Student: The target is a tetratricopeptide repeat protein from Gammaproteobacteria.

Target sequence: FYRKGIGTDQNDDLAFEWCKKAANKGSESAQYALGNMYLNGVGVKQDISESQLWFKESCDNGFDFACSKVDKK

Starting binder: PSFRDLYNYLESLENRYAPILMTAVRTLRQMVEENGVKNYDGILEEIKEAIKEFYEETNGEPSEEEAMDAADEILKKYSKRIKELKAAQ

Structure prediction before any mutation:
């Protein structure tokens, strides 16, 4: 909500590519970061459903911070 | 140091791959802010030193792969430290 001056398309593309690679390798903290990127449309078109899938994956991998982001109820 | 100090440091490097490291740092900031984690100043000092050493070792010209590996290590190591801080408070 207080992000300033960092989200150029090129910088966001690099961030998304790195985050996606790390998340696919099983990093639960990167899965959390990727969930936030989909949630906010950073480096990728906003996709709430994809965000929820990545938060759930992160939570299931033991990253407790992601569990609060998962809409189970 | 603050998270803003880390961002300012990374921006001062004028390196095309610094955004990868900035994203790892931003993710750590989200973790501490969203979960009320405190007393992480020592972690920020360690992250700044790790970034400094990384750019020194790569002579200010890291490859994309080197920046990705550094970001992976920083995010993995310090997200674990943040989890430990939260558990302790």
């Amino acid at each position: 909500f207080y992000r300033k001056g960092i989200g150029t398309d090129q910088n966001d593309d690099l961030a998304f590519e790195w985050c996606k690679k790390a998340a696919n390798k099983g990093s639960e903290s990167a899965q959390y970061a990727l969930g936030n990127m989909y949630l906010n449309g950073v480096g990728v078109k906003q996709d709430i459903s994809e965000s929820q899938l990545w938060f759930k994956e992160s939570c299931d991998n033991g990253f407790d911070f992601a569990c609060s982001k998962v809409d189970k109820k | 140091p603050s998270f803003r100090d880390l961002y300012n440091y990374l921006e001062s490097l004028e390196n095309r791959y610094a955004p990868i490291l900035m994203t790892a740092v931003r993710t750590l900031r989200q973790m501490v802010e969203e979960n009320g984690v405190k007393n992480y100043d020592g972690i920020l000092e360690e992250i700044k030193e790790a970034i400094k050493e990384f750019y020194e070792e790569t002579n200010g010209e890291p490859s994309e792969e080197e920046a990705m590996d550094a970001a992976d290590e920083i995010l993995k190591k310090y997200s674990k430290r943040i989890k430990e801080l939260k558990a302790a408070q």

Tutor: All structures and binding changes here are computed predictions, not measurements.

Student: What does p.Met31Ile do? Binder Met31, in helix 2, rests against target Tyr32, Phe63 and Phe65.

Tutor: The modelled interaction gets stronger, and this design becomes the parent. Ile31 keeps the same partners, so its stiffer, branched side chain may simply fit that aromatic cluster more snugly.

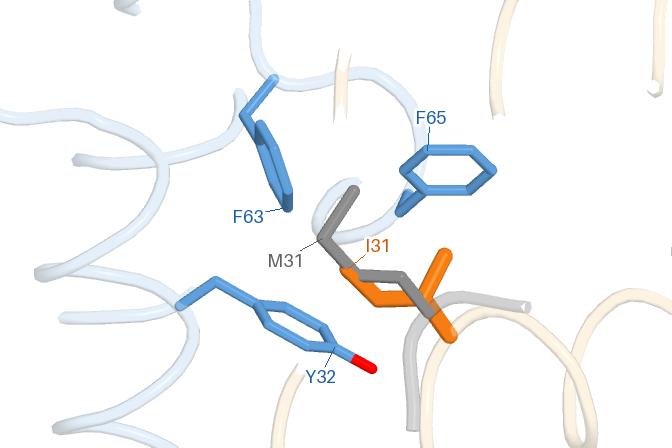
The p.Met31Ile swap beside target Tyr32, Phe63 and Phe65, with the old side chain gray, the new one orange and target residues blue. Each close-up shows one of several predicted models, with close polar atoms joined by dashes; only those that persist from model to model count as bonds in the text.

Student: And p.Glu11Lys, in helix 1, where the glutamate has no steady target contact?

Tutor: Predicted affinity holds level, so the parent stays. Lys11 only grazes target Phe1, probably too peripheral for the charge reversal to matter.

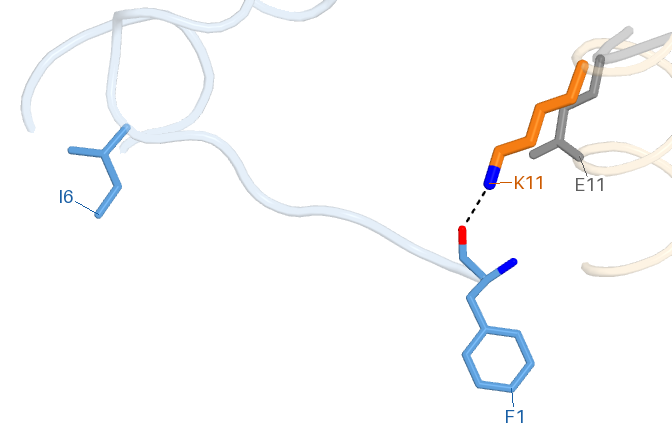
The p.Glu11Lys swap with target Phe1 and Ile6.

Student: What about p.Glu11Asp with p.Ile82Leu? Glu11 is free of the target, and Ile82, in helix 4, brushes target Phe65.

Tutor: The design scores alongside the parent, which remains. Asp11 finds no partner and Leu82 brushes the same ring, as conservative swaps at the margins might.

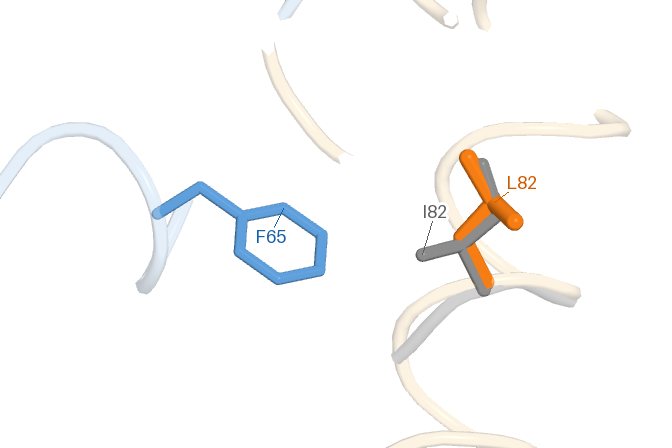
The p.Ile82Leu swap with target Phe65.

Student: Suppose we combine p.Tyr17Leu and p.Ile82Asp? Tyr17, in helix 2, leans on target Leu14, while Ile82 skims target Phe65.

Tutor: Predicted affinity falls sharply. Neither new residue holds a contact, and binder Lys83 loses its salt bridge to target Asp64. Asp82 may repel that aspartate, but the swaps can't be separated. Tyr17's contact also vanishes in both preceding designs without cost, so that loss alone seems insufficient.

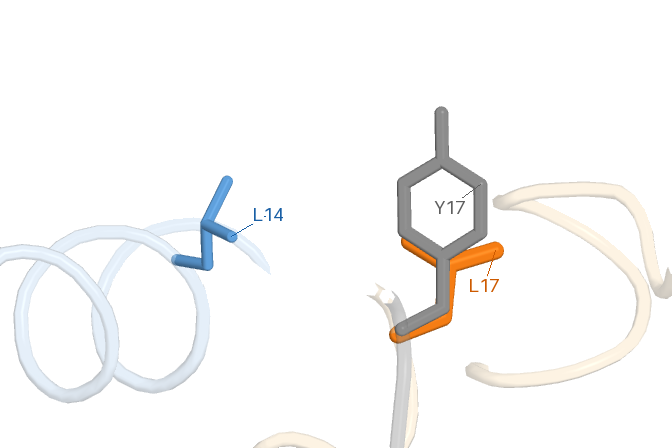
The p.Tyr17Leu swap with target Leu14.

Student: How does p.Lys83Asn fare? Lys83, in helix 4, pairs with target Asp64 and touches target Phe65.

Tutor: The modelled interface is about as good, and the parent stands. Asn83 keeps the ring contact without the salt bridge, suggesting that the bridge is dispensable.

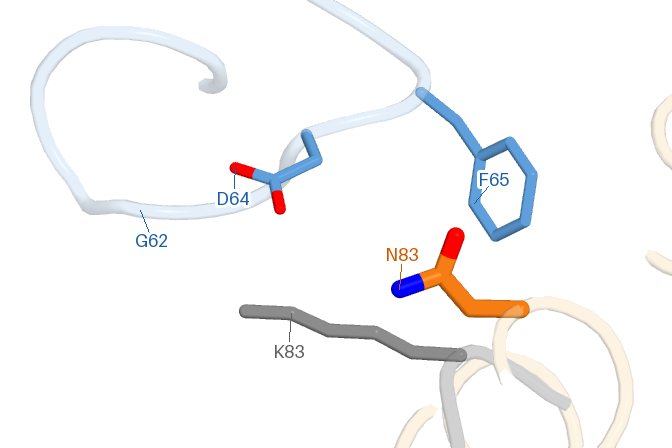
The p.Lys83Asn swap with target Gly62, Asp64 and Phe65.

Student: Further along helix 4, Lys86 has no stable partner in the parent. What comes of p.Lys86Leu?

Tutor: Predicted affinity hardly moves, and the swap isn't kept. Leu86 just reaches target Phe65, probably burying too little surface to help.

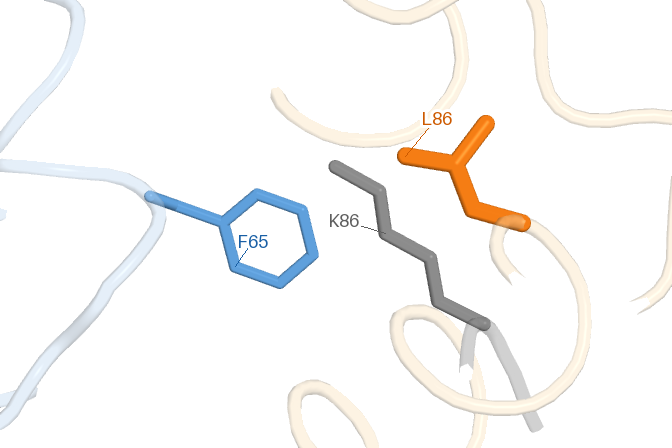
The p.Lys86Leu swap with target Phe65.

Student: Ser79, in the same helix, sits against target Phe63. What happens with p.Ser79Phe?

Tutor: The modelled interaction gets much weaker. Phe79 touches both target Phe63 and Phe65, but a ring may be too bulky for the space serine occupies. More contact needn't mean a better fit.

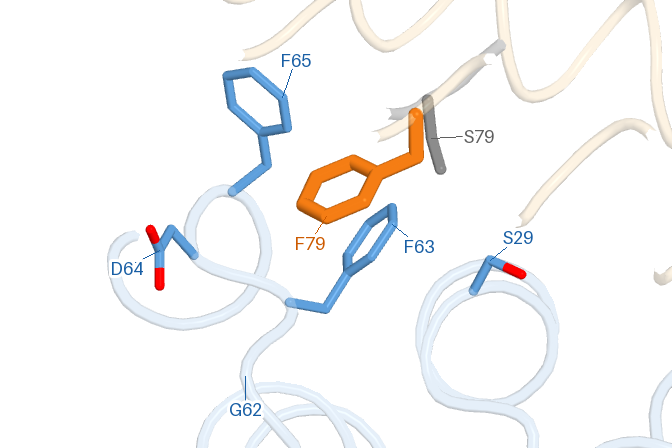
The p.Ser79Phe swap with target Ser29, Phe63 and Phe65.

Student: And p.Glu64Asn? This helix 4 glutamate lightly touches target Leu14.

Tutor: It scores level with the parent, which stays. Asn64 loses that faint contact, which presumably contributes little.

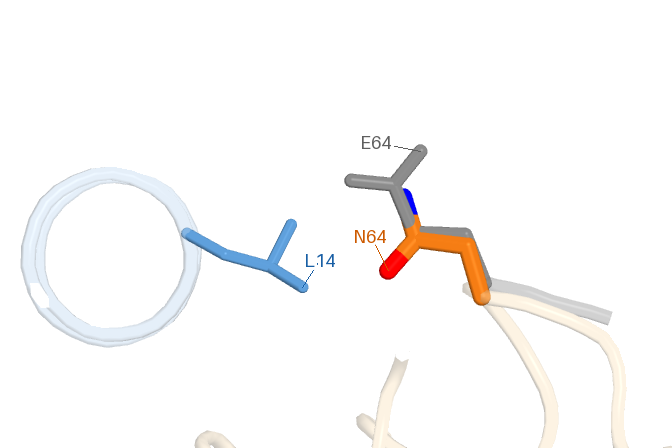
The p.Glu64Asn swap with target Leu14.

Student: In helix 2, Asn35 lies against target Phe65. What does p.Asn35Leu give?

Tutor: The modelled interface deteriorates. Leu35 meets the same ring, so the contacts don't explain it. Perhaps this spot is exposed enough to suit a polar side chain.

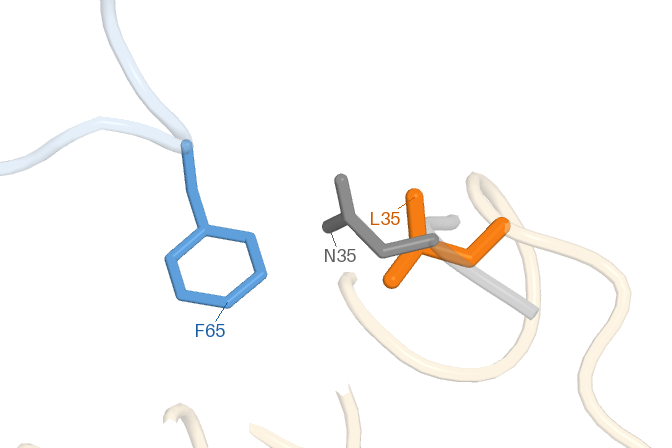
The p.Asn35Leu swap with target Phe65.

Student: What about p.Asp72Phe together with p.Ile82Leu? In helix 4, Asp72 grazes target Trp18 and Ile82 grazes target Phe65.

Tutor: Predicted affinity rises, and both swaps enter the parent. Phe72 nestles against target Cys19, Ala22 and Ala30, with a backbone hydrogen bond to target Ser29, while Leu82 stays marginal. Binder Tyr17 and Glu64 now engage target Trp18, as contacts with target Leu14 and Ala15 drop away. A ring covering small nonpolar residues is the likely benefit, though p.Asp72Phe never appears alone.

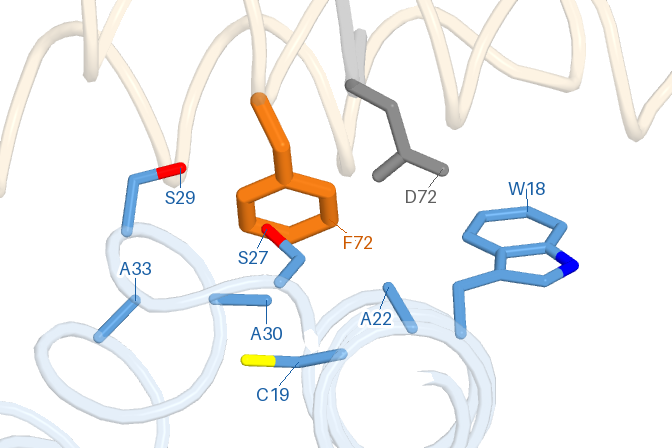
The p.Asp72Phe swap with target Trp18, Cys19, Ala22, Ser29 and Ala30.

Student: Binder Glu64 now lies against target Trp18, hydrogen-bonds to it and forms a salt bridge with target Lys21. How does p.Glu64Ala do?

Tutor: It scores above the parent and replaces it. Ala64 keeps only the nonpolar contact with target Trp18; binder Pro19 gains target Leu14, and binder Tyr17 leaves the tryptophan. The lost polar bonds may not repay the cost of stripping water from glutamate, and alanine also suits a helix.

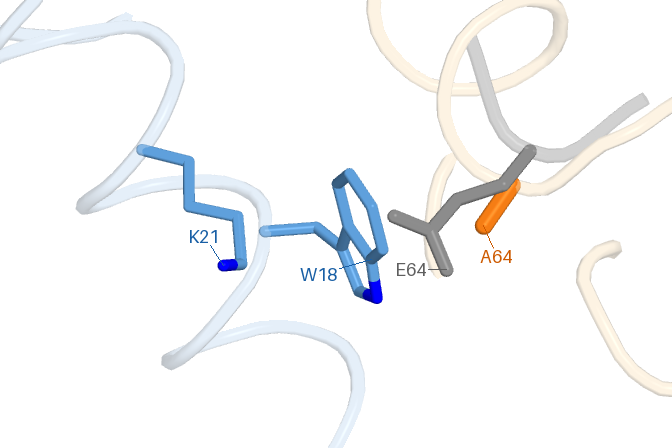
The p.Glu64Ala swap with target Trp18 and Lys21.

Student: In this parent, Ser79 touches target Phe63 and Phe65. What about p.Ser79Ala?

Tutor: The modelled interaction is essentially unchanged, so serine stays. Ala79 keeps both partners. Given the phenylalanine result, small size seems to matter more than the hydroxyl.

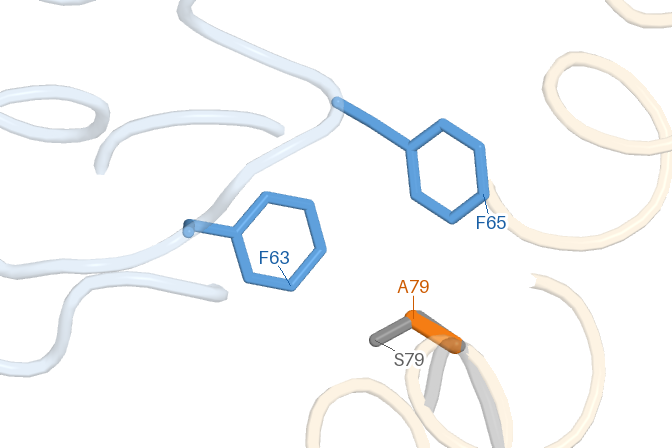
The p.Ser79Ala swap with target Phe63 and Phe65.

Student: And p.Glu65Phe with p.Leu75Val, both in helix 4? Glu65 forms a salt bridge with target Lys25, and Leu75 rests on target Ser29.

Tutor: The design scores far below the parent. No reliable binding arrangement emerges, so I can't describe new contacts. Losing the charge pair, shortening the leucine, or both could be responsible.

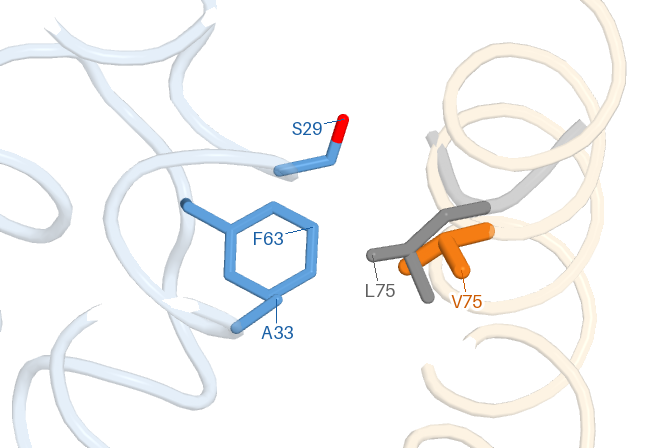
The p.Leu75Val swap with target Ser29, Ala33 and Phe63.

Student: How about p.Ala64Ile plus p.Met68Val? Ala64 touches target Trp18, and Met68, a turn along helix 4, spans target Trp18, Lys21 and Ala22.

Tutor: Predicted affinity drops steeply. Ile64 adds target Leu14, but Val68 retains only target Trp18. Lost reach at 68, crowding at 64, or two beta-branched residues straining the helix could each contribute.

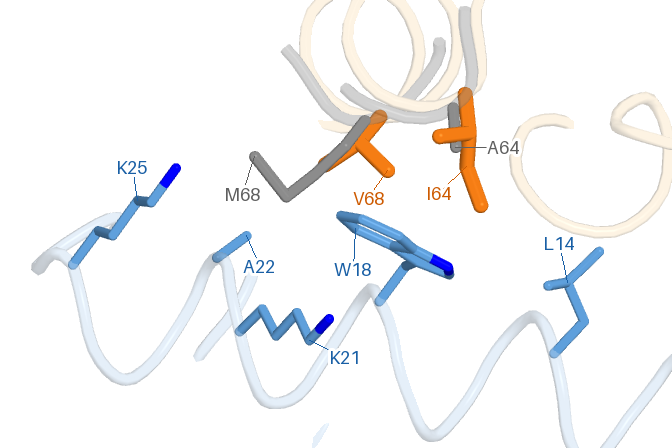
The p.Met68Val and p.Ala64Ile swaps with target Leu14, Trp18, Lys21 and Ala22.

Student: With Met68 covering that same patch, what does p.Met68Tyr do alone?

Tutor: The modelled interface deteriorates badly. Tyr68 touches target Trp18 and Lys21, with a backbone hydrogen bond to the tryptophan, but the binder shifts. Although binder Thr23 and Glu34 gain contacts, Ala64 loses target Trp18, and Phe72 loses target Cys19 and Ser29. A rigid ring probably can't settle where flexible methionine does.

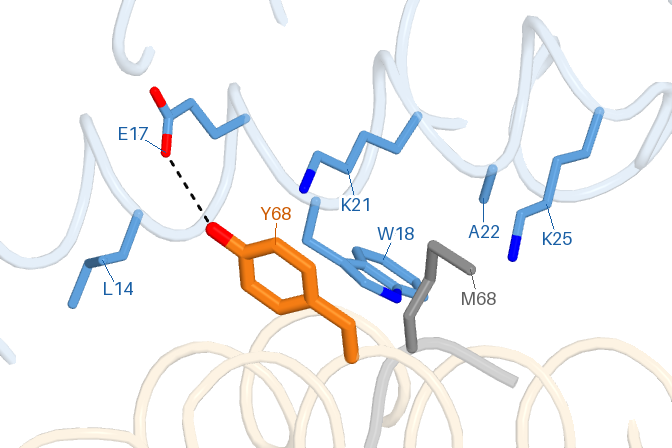
The p.Met68Tyr swap with target Trp18, Lys21 and Ala22.

Student: In helix 2, Thr27 sits against target Tyr32 and Ala33. What follows from p.Thr27Met?

Tutor: The modelled interaction becomes far weaker. Met27 extends to target Asn36, which binder Gln30 then loses, and binder Pro19 parts from target Leu14. The longer side chain seems to crowd its neighbour out.

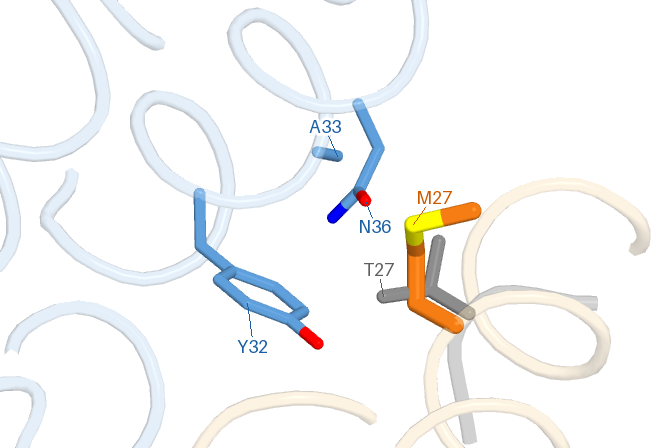
The p.Thr27Met swap with target Tyr32, Ala33 and Asn36.

Student: And p.Pro19Val? This helix 2 proline contacts target Asn11 and Leu14.

Tutor: Predicted affinity stays about the same, and the parent is retained. Val19 keeps both partners and adds target Ala15, so either compact nonpolar residue seems to serve.

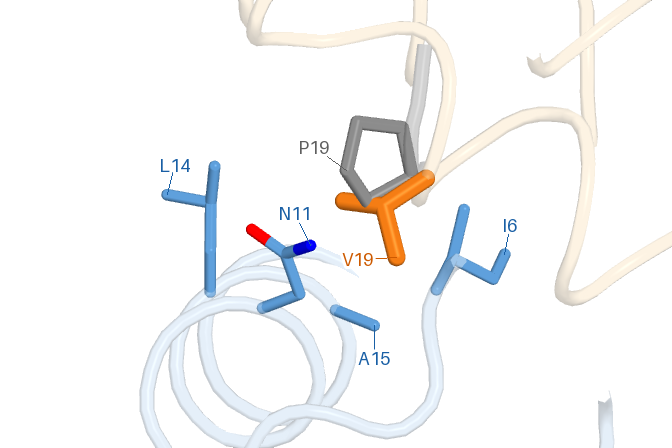
The p.Pro19Val swap with target Asn11, Leu14 and Ala15.

Student: Which design is best overall?

Tutor: The one carrying p.Met31Ile, p.Glu64Ala, p.Asp72Phe and p.Ile82Leu. It scores far above the start, with a confidently predicted interface.

Its sequence: PSFRDLYNYLESLENRYAPILMTAVRTLRQIVEENGVKNYDGILEEIKEAIKEFYEETNGEPSAEEAMDAAFEILKKYSKRLKELKAAQ

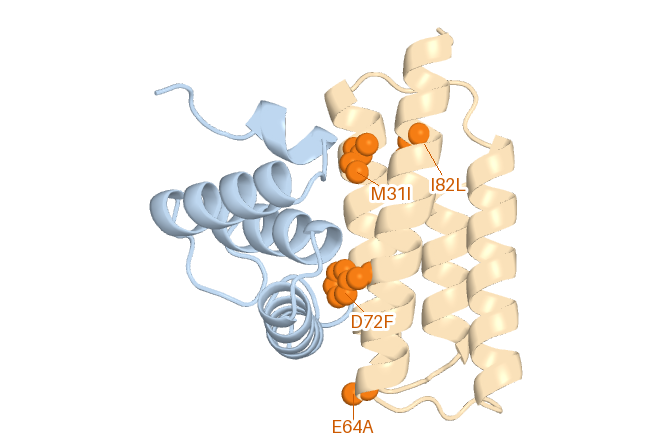
The final complex, with the target pale blue, the binder pale orange and side chains differing from the start as orange spheres.

Student: So what does this target want from a binder?

Tutor: The predictions favor well-fitted nonpolar side chains from helices 2 and 4 over two patches. At target Tyr32, Phe63 and Phe65, they favor branched Ile31, with compact Thr27, serine or alanine at 79, and asparagine over leucine at 35. Around target Trp18 and Ala22, they favor small Ala64, flexible Met68 and, probably, aromatic Phe72.

Binder Glu65 and Leu75 are worth keeping, though their separate roles are unresolved. Binder positions 11, 19, 83 and 86 tolerate the swaps tried, and the salt bridges from Glu64 and Lys83 appear expendable. Avoid extra bulk at binder positions 27, 68 and 79, where new contacts come with much lower predicted affinity.